The starting design is a helical minibinder of 93 residues, and the prediction finds no settled way for it to sit on its target, a HEAT repeat domain-containing protein from Clostridiaceae (the sequence may be just one domain).

Target sequence: MFGSSKGATTEALEKLVQKGKWDKIKKSYLNADAETKVHLAEACASAVGDDSSNVLMALLDSPEDEVKTAALKSLAKVGNDHCVSRIQQMLTSISPDKTALRGEVQTTLQALRGKQ

Starting design: KKKKKKKTSKRELKRISKELDFYEKIIKNLSKLIEAIKKSGKSSKAALAEIRELLFFVREDLEKIEQQYPEFKERAQSLLQRIKQLMEILRQQ

In silico complex, binder last:
Amino acid sequence: MFGSSKGATTEALEKLVQKGKWDKIKKSYLNADAETKVHLAEACASAVGDDSSNVLMALLDSPEDEVKTAALKSLAKVGNDHCVSRIQQMLTSISPDKTALRGEVQTTLQALRGKQ
Amino acid sequence: KKKKKKKTSKRELKRISKELDFYEKIIKNLSKLIEAIKKSGKSSKAALAEIRELLFFVREDLEKIEQQYPEFKERAQSLLQRIKQLMEILRQQ
Repeated sequence: MFGSSKGATTEALEKLVQKGKWDKIKKSYLNADAETKVHLAEACASAVGDDSSNVLMALLDSPEDEVKTAALKSLAKVGNDHCVSRIQQMLTSISPDKTALRGEVQTTLQALRGKQ
Repeated sequence: KKKKKKKTSKRELKRISKELDFYEKIIKNLSKLIEAIKKSGKSSKAALAEIRELLFFVREDLEKIEQQYPEFKERAQSLLQRIKQLMEILRQQ
């Protein structure tokens, strides 16, 4: 199975983000387990820029709601106008029953529009 | 020799193309949802208000793309025309 911190911790992934190791991040961690992907989403909040935003948007494709939520929270902090269309698209495909996730989407959109 | 356009525009053009892909999906999905609401005969003011608000923001973003990116002017105009049609349908609801 897996250990809670055996793989990549948020701190370890933050070092990769800060060093700009985006090819390694995409190759090694975008398709990892949910816990690691949550850590990756959190780590991406330590960097502003297209590479960080693109990884976060790719994490929105993850099936796990906790990964989507973590990615949205980080996009609210470091995302830009180019993220908006992808996040808006989520509203057209998320089940109405998922009120918490839909609320997070709306909160993130509001934060991105308020920055600009 | 406007290097600023050439250096950032290839990367940015790819990004704008992806944004337009998402807007097209949004417009397509909203068109289906509007049609389903009309056929059901059930009025859902909250759902229609959410759709209207989303179309408004998508329209504004597409207008910026139309103005700023000649490479995508025709594509943005096409999507804007679809939004105009959907907005008119919603006005009649």

All structures here are computed, and the effect of each mutation is deduced from a model's assessment of the interface, not measured. Each candidate is made from and compared with the best design so far, called the parent. Mutations are always in the binder.

## Candidate 1: Phe57Glu

Phe57Glu, in helix 2, is predicted to improve binding greatly. With phenylalanine there is no reliable pose, and so no earlier contacts to compare. With glutamate the binder settles, and the new side chain lies just within reach of target Gln88 and Arg113. A carboxylate plausibly suits these polar and positively charged neighbours better than an aromatic ring, although such light contact hardly explains so large a change. This candidate becomes the parent.

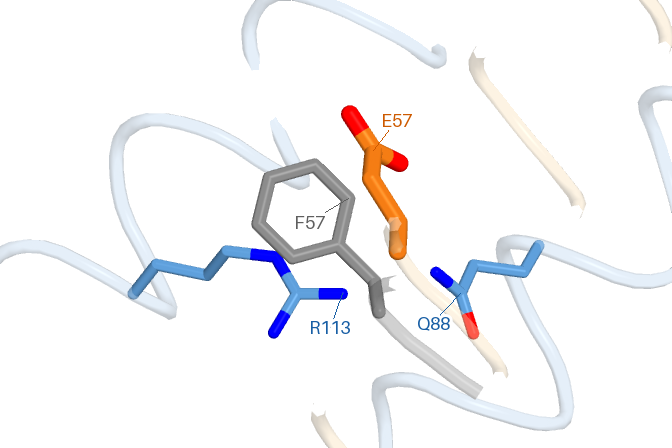
Phe57Glu near target Gln88 and Arg113, with the old side chain in gray, the new one in orange and target residues in blue. Only one of the repeated predictions is pictured each time, with dashes for its possible hydrogen bonds; the text follows the consensus of the predictions, so the two can differ.

## Candidate 2: Arg15Met and Phe22Tyr

Together, the helix 1 mutations Arg15Met and Phe22Tyr have a positive predicted effect. Arg15 forms a salt bridge with target Asp50, and both hydrogen bonds to and rests against target His82. Methionine keeps only the packing with His82, a job that suits its flexible, nonpolar chain. At position 22, tyrosine lies against target Ser85, Arg86 and Gln89 just as phenylalanine does, and its hydroxyl may be more at home on this polar surface. Neither mutation can be credited separately, and both are carried forward.

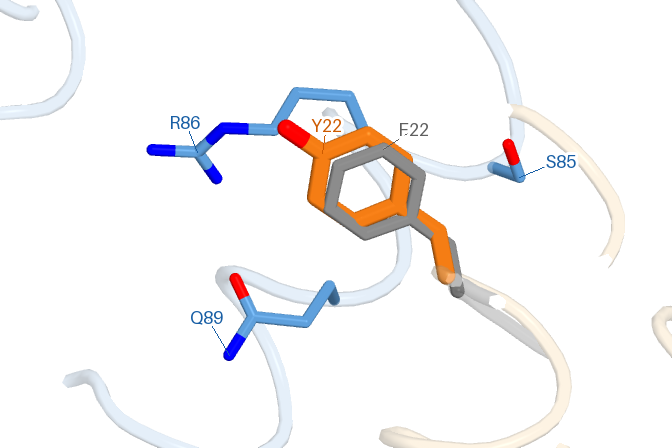
Phe22Tyr beside target Ser85, Arg86 and Gln89.

## Candidate 3: Arg11Asp, Leu30Phe, Asp61Thr and Tyr69Lys

The combination of Arg11Asp, Leu30Phe, Asp61Thr and Tyr69Lys is predicted to be severely damaging. In helix 1, Arg11 loses its salt bridge and packing with target Asp50, and its replacement carries the same charge as that former partner. In helix 2, threonine cannot maintain the salt bridge from Asp61 to target Arg113. Position 30 stays against target Thr92, while loop position 69 has no lasting contact before or after.

Packing also disappears between binder Glu19 and target His82, and between binder Tyr22 and target Gln89. The charge reversal is a reasonable suspect, but it is not tested alone. The parent stays.

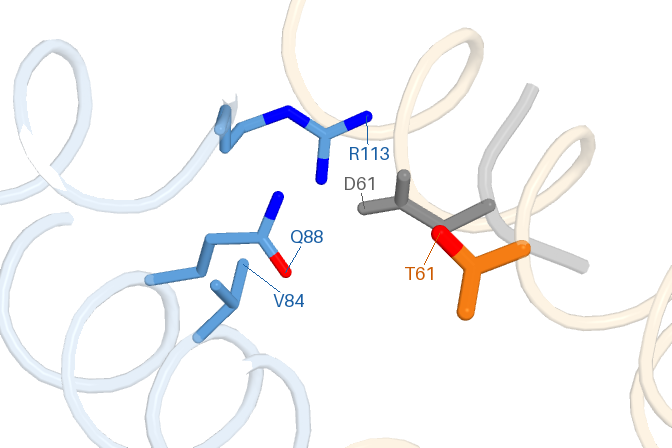
Asp61Thr with target Val84, Gln88 and Arg113.

## Candidate 4: Arg11Lys

Arg11Lys is predicted to be tolerated, leaving the design about level with the parent. Arginine lies against target Asp50 and pairs with its charge, whereas lysine holds no steady contact. That particular salt bridge therefore seems dispensable here, at least while the positive charge remains. With nothing gained, Arg11 is kept.

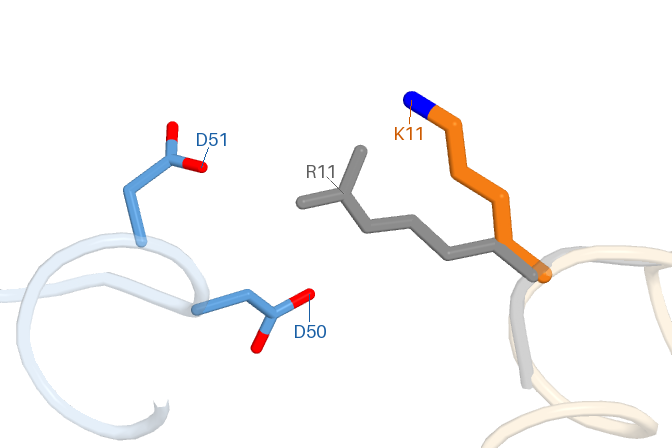
Arg11Lys near target Asp50 and Asp51.

## Candidate 5: Glu19Gln, Ile26Lys, Glu50Asp and Asp61Asn

For Glu19Gln, Ile26Lys, Glu50Asp and Asp61Asn together, the predicted effect is strongly negative, and the binder can no longer be placed reliably. In the parent, Glu19 hydrogen bonds to target His82 and Ser85, the latter through a backbone contact, and Ile26 nestles against target Gln88, Gln89 and Thr92. On helix 2, Glu50 and Asp61 form salt bridges with target Arg102 and Arg113, respectively.

The mutations neutralize two acids, shorten another and put a charge in a packing position. Any of these could contribute, and none is kept.

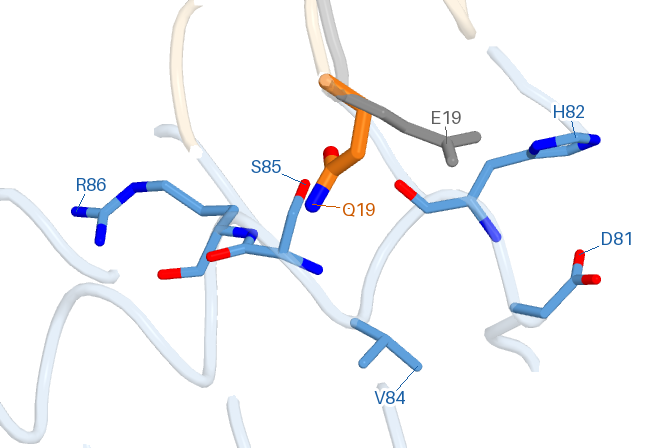
Glu19Gln laid onto the parent's pose, near target His82, Ser85 and Arg86.

## Candidate 6: Glu19Asp

Shortening the acid at position 19, Glu19Asp, is predicted to be advantageous. Glutamate packs against and hydrogen bonds to target His82, with a backbone hydrogen bond to target Ser85. Aspartate hydrogen bonds to both residues and shifts its packing to Ser85. It offers the same carboxylate with one methylene fewer, which probably fits this close spacing better and leaves less flexibility to lose on binding. Asp19 joins the parent.

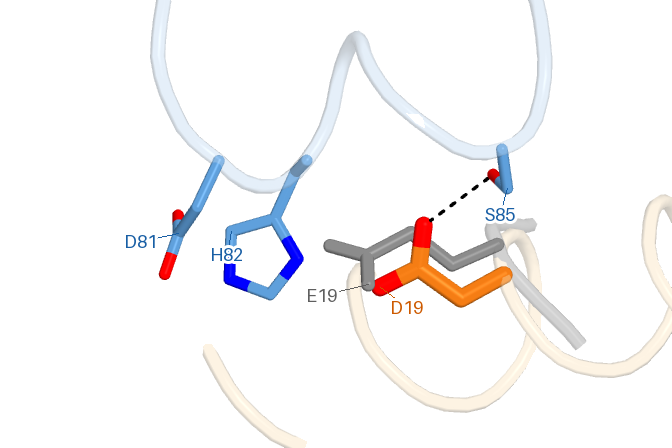
Glu19Asp with target Asp81, His82 and Ser85.

## Candidate 7: Ile26Ala

On its own, Ile26Ala is predicted to impair binding. The branched isoleucine on helix 1 spans target Gln88, Gln89 and Thr92, while alanine's methyl group reaches only Gln89. Elsewhere, binder Asp19 gains packing with target His82, and binder Asn29 gains a hydrogen bond to target Ser93. In this background, those additions apparently fail to repay the lost packing, and the parent retains Ile26.

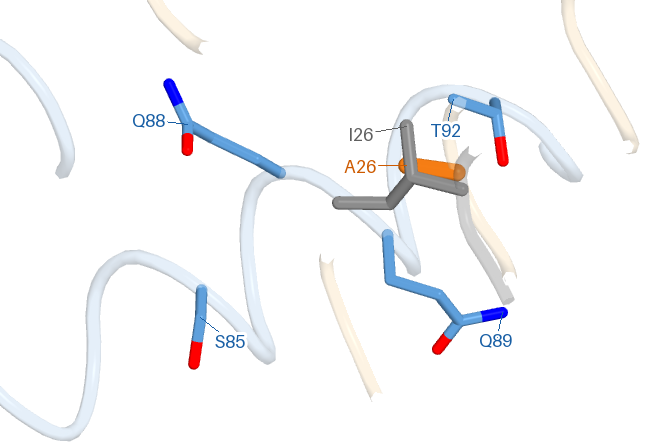
Ile26Ala facing target Gln88, Gln89 and Thr92.

## Candidate 8: Arg11Lys, Tyr22Phe, Leu33Phe and Leu54Met

Arg11Lys, Tyr22Phe, Leu33Phe and Leu54Met are jointly predicted to be very damaging, leaving no dependable pose. In the parent, Arg11 pairs with target Asp50, Tyr22 covers target Ser85, Arg86 and Gln89, Leu33 grazes target Thr92, and Leu54 fits against target Gln88 and Leu91.

Each swap looks conservative, and an earlier parent tolerates Arg11Lys. Yet removing a hydroxyl and reshaping two hydrophobic side chains may together upset a close fit. The cause cannot be narrowed further, and the set is discarded.

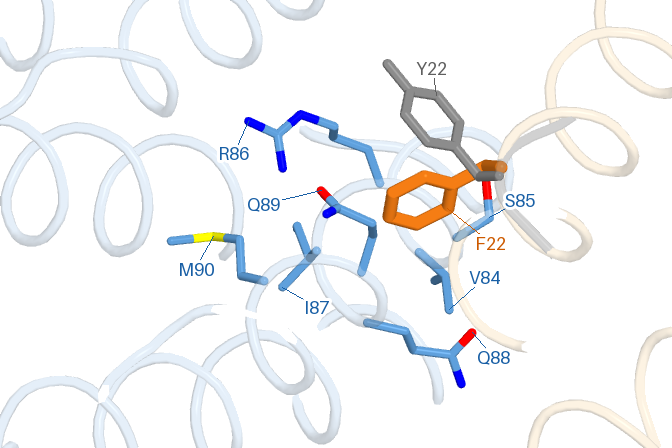
Tyr22Phe laid onto the parent's pose, near target Ser85, Arg86 and Gln89.

## Candidate 9: Ile16Thr

The single mutation Ile16Thr is predicted to impair binding sharply, and the pose becomes uncertain. Ile16, on helix 1, only brushes target His82, so its contacts do not explain the result. Threonine is smaller and more polar, and might alter how the helix is supported in this particular sequence. The parent is unchanged.

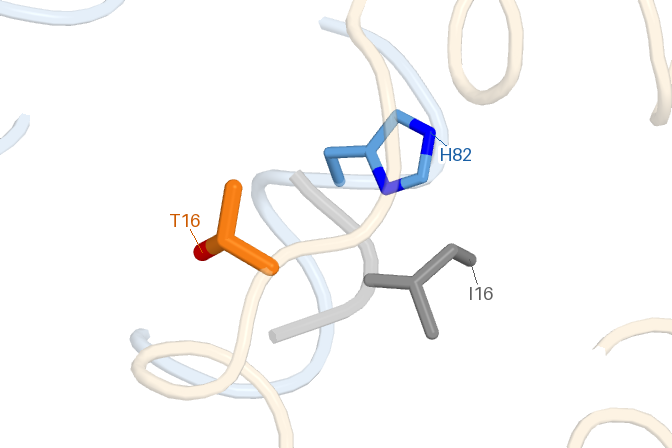
Ile16Thr laid onto the parent's pose, beside target His82.

## Candidate 10: Leu54His

Leu54His has a large negative predicted effect, with no trustworthy placement of the binder. The parent's leucine extends from helix 2 to target Gln88 and Leu91, giving the latter a hydrophobic partner. Histidine's flat, polar ring is probably a poor substitute in both shape and chemistry. Leu54 stays.

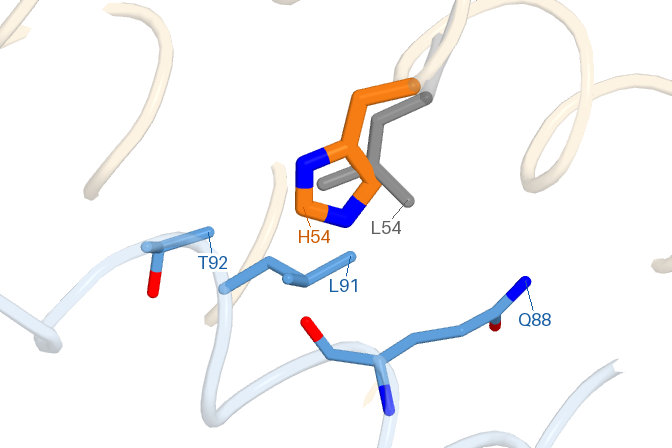
Leu54His laid onto the parent's pose, near target Gln88, Leu91 and Thr92.

## Candidate 11: Ile26Ala and Asp61His

Paired with Asp61His, Ile26Ala is predicted to be tolerated, with about no net change. Alanine again keeps target Gln89 while giving up Gln88 and Thr92. His61 loses aspartate's salt bridge to target Arg113 and finds no steady replacement, and binder Leu54 leaves target Leu91.

Helix 1, however, gains hydrogen bonds from Tyr23 to target Gln88 and from Asn29 to target Ser93, along with packing of Lys25 against target Gln89. Since Ile26Ala alone is unfavorable, His61 seems to compensate, perhaps by letting the binder sit a little differently. The parent remains in place.

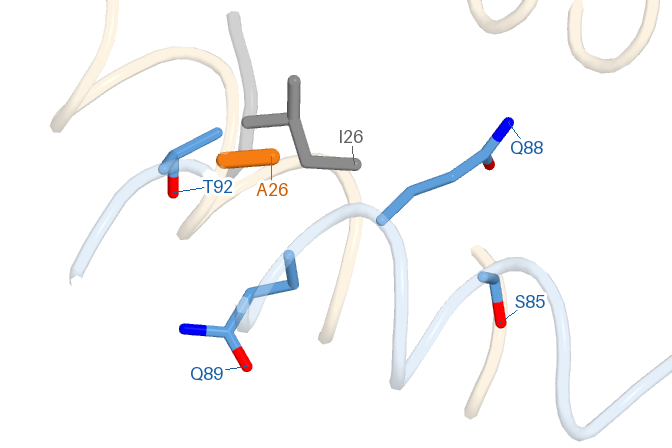
Ile26Ala with target Ser85, Gln88, Gln89 and Thr92.

## Candidate 12: Ile16Asn

Ile16Asn is predicted to be highly damaging, and the model cannot settle on a pose. As in candidate 9, a polar residue replaces an isoleucine that scarcely meets target His82. The two results suggest that this parent relies on hydrophobic bulk at position 16 for something other than direct contact. The mutation is dropped.

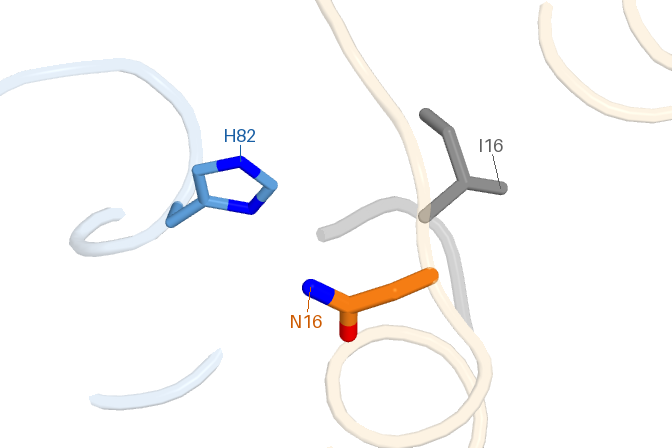
Ile16Asn beside target His82.

## Candidate 13: Ile16Thr, Ile26Ala, Glu53Trp and Asp61His

Combining Ile16Thr, Ile26Ala, Glu53Trp and Asp61His is predicted to improve binding. Glu53, on helix 2, has no stable partner, whereas tryptophan lays its broad ring against target Gln106. Thr16 skims target His82 as isoleucine does. As in candidate 11, Ala26 touches only target Gln89, position 61 gives up target Arg113, and Leu54 leaves target Leu91. Binder Glu12 and Tyr23 gain hydrogen bonds to target His82 and Gln88, respectively, and binder Lys25 gains packing with target Gln89.

Only Thr16 and Trp53 distinguish this design from candidate 11. The tryptophan's added surface is an attractive explanation, but it is not isolated. Notice that two mutations that are unfavorable alone are accommodated in this company. All four pass into the new parent.

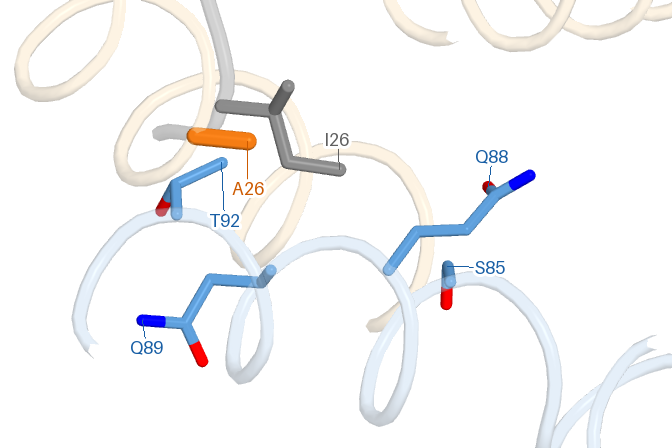
Ile26Ala near target Gln88, Gln89 and Thr92.

## Candidate 14: Arg11Lys, Glu50Ser, Trp53Phe and Ile83Val

The predicted effect of Arg11Lys, Glu50Ser, Trp53Phe and Ile83Val is heavily negative. Lysine preserves the salt bridge to target Asp50 this time, and position 83, in helix 3, is out of contact either way. Ser50 reduces the salt bridge with target Arg102 to a hydrogen bond, and the smaller ring of Phe53 meets target Arg113 instead of Gln106.

Binder Glu12 loses its hydrogen bond to target His82, although Asp19 gains packing there and binder Glu57 gains a hydrogen bond to target Gln88. A weaker hold by helix 2 is a plausible reading, and the parent is retained.

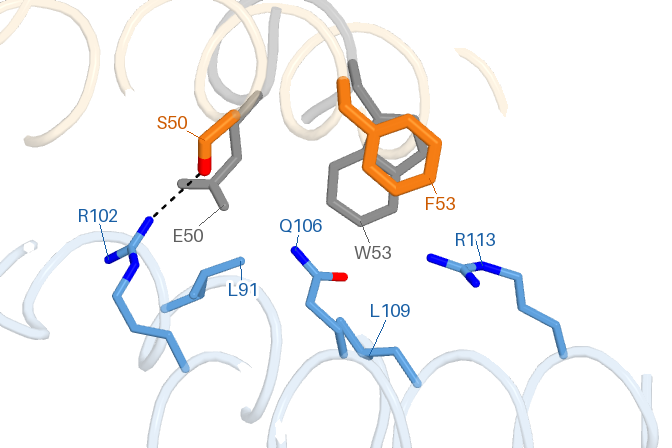
Glu50Ser and Trp53Phe near target Arg102, Gln106 and Arg113.

## Candidate 15: Tyr23Ser and Ala47Gln

Tyr23Ser with Ala47Gln is predicted to be tolerated, performing much like the parent. Tyr23 lies across target Ser85 and Gln88 and hydrogen bonds to Gln88, while the small serine hydrogen bonds to Ser85 instead. Position 47, in helix 2, has no persistent contact in either form.

Binder Glu12 and Asp19 gain packing with target His82, Asp19 keeps only a backbone hydrogen bond with target Ser85, and binder Lys25 leaves target Gln89. These exchanges appear to balance, and neither mutation is adopted.

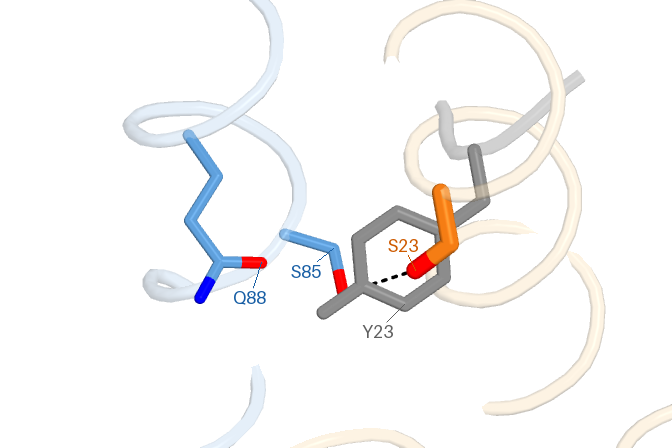
Tyr23Ser beside target Ser85 and Gln88.

## Candidate 16: Asp19Ser, Tyr23Ser, Lys25Tyr and Glu50Tyr

As a group, Asp19Ser, Tyr23Ser, Lys25Tyr and Glu50Tyr are predicted to impair binding. Ser19 still hydrogen bonds with target His82 and Ser85, but through backbone contacts, and loses the packing with Ser85. Ser23 again trades tyrosine's contacts for a hydrogen bond to Ser85, and Tyr25 has less contact with target Gln89 than lysine does.

Tyr50 rests against target Arg102 and hydrogen bonds to it and to the backbone of target Leu91, but forfeits the salt bridge. Binder Trp53 and Leu54 both gain Leu91, and Leu54 also exchanges target Gln88 for Thr92. The new packing may not make up for removing two well-placed acids. The parent stays.

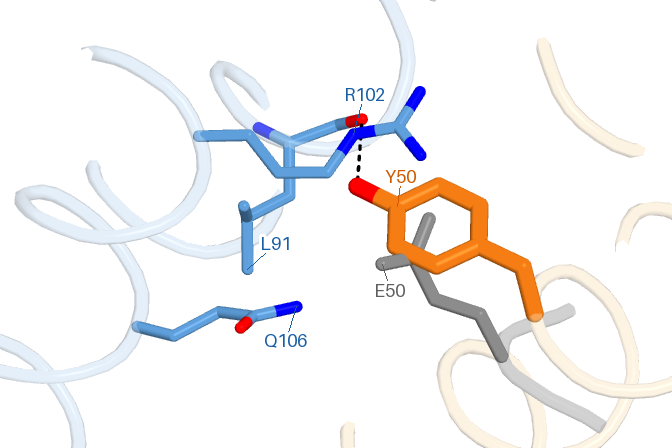
Glu50Tyr with target Leu91, Arg102 and Gln106.

## Candidate 17: Ala47Gln

Taken alone, Ala47Gln is predicted to be strongly damaging. Neither residue makes steady contact with the target, and the only change is that binder Leu54 gains packing with target Leu91. The contacts do not account for this outcome. Because the same mutation is tolerated alongside Tyr23Ser, its effect evidently depends on the rest of the sequence. Ala47 is kept.

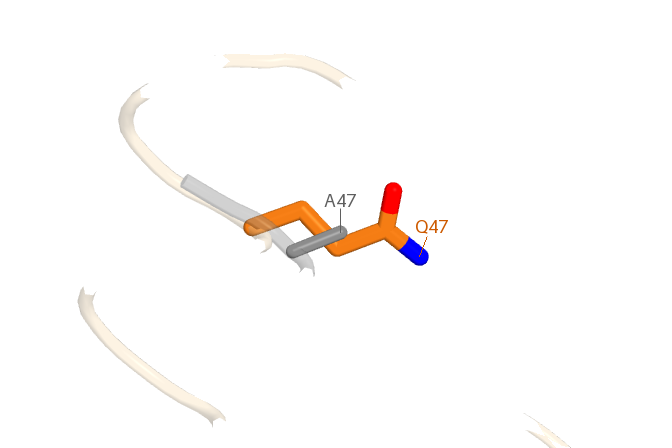
Ala47Gln, with no target residue close enough to be drawn.

## Candidate 18: Tyr23Glu and Leu33Ser

Tyr23Glu and Leu33Ser, both in helix 1, have a markedly negative predicted effect. Glu23 hydrogen bonds to target Ser85 but loses tyrosine's packing and its bond to target Gln88. Ser33 gives up leucine's faint contact with target Thr92.

Hydrogen bonds disappear along the helix, from Glu12 to target His82, from Asp19 to target Ser85 and from Asn29 to target Ser93. Binder Leu54 gains target Leu91 and binder His61 bonds to Ser85, apparently without compensating. Since Ser23 can be accommodated, the added charge or the loss of Leu33 may matter more than the missing ring. Neither mutation is kept.

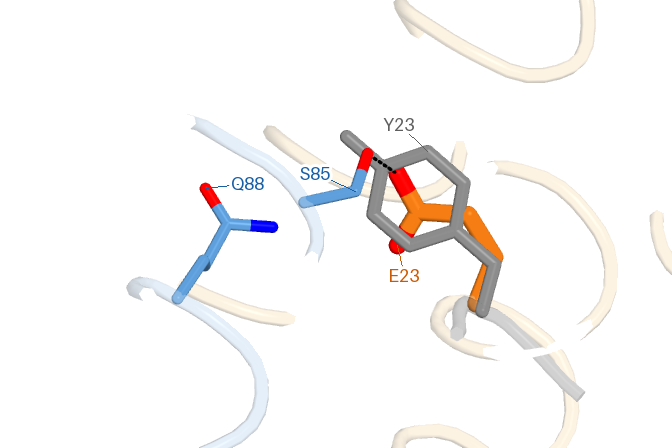
Tyr23Glu beside target Ser85 and Gln88.

## The resulting design and what the target favors

The best design overall is candidate 13, which has a confidently modelled interface and is predicted to bind far better than the start. It carries Arg15Met, Ile16Thr, Glu19Asp, Phe22Tyr, Ile26Ala, Glu53Trp, Phe57Glu and Asp61His.

Final sequence: KKKKKKKTSKRELKMTSKDLDYYEKAIKNLSKLIEAIKKSGKSSKAALAEIRWLLFEVREHLEKIEQQYPEFKERAQSLLQRIKQLMEILRQQ

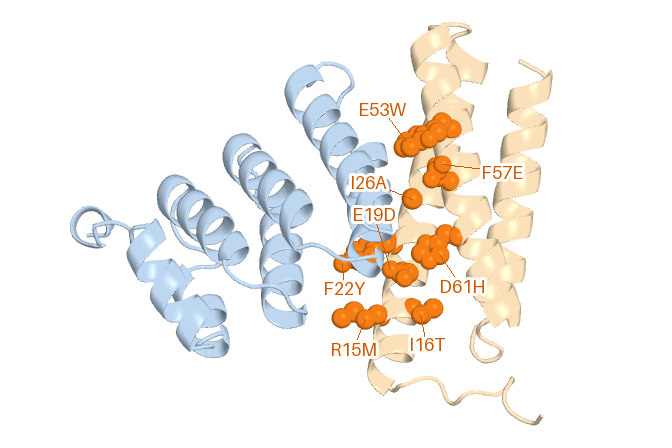
The whole final complex, with the target in pale blue, the binder in pale orange and the side chains that differ from the start as orange spheres.

The predictions favor a binder that lays helix 1 along the largely polar target surface from His82 to Ser93. A short acid at binder position 19 suits target His82 and Ser85, supported by Glu12 and Met15 at His82, with Arg11 pairing with target Asp50. Binder Tyr22 and Tyr23 cover the stretch from target Ser85 to Gln89, Lys25 and Ala26 meet Gln89, and Asn29 and Leu30 meet target Thr92, with Asn29 also bonding to Ser93.

On helix 2, the predictions favor acids facing the target's arginines, with Glu50 at Arg102 and Glu57, now in a salt bridge, at Arg113. Between them, the best design places a large aromatic at position 53 against target Gln106 and a leucine at position 54 against target Gln88. Position 61 does not need an acid in this setting.

The predictions argue against phenylalanine at position 57 and histidine at position 54 and, less directly, against an acid at position 11 or removing the acids at 19 and 50. They also discourage polar residues at position 16, alanine at 26 and glutamine at 47 as isolated changes, since each is accommodated only when other mutations accompany it.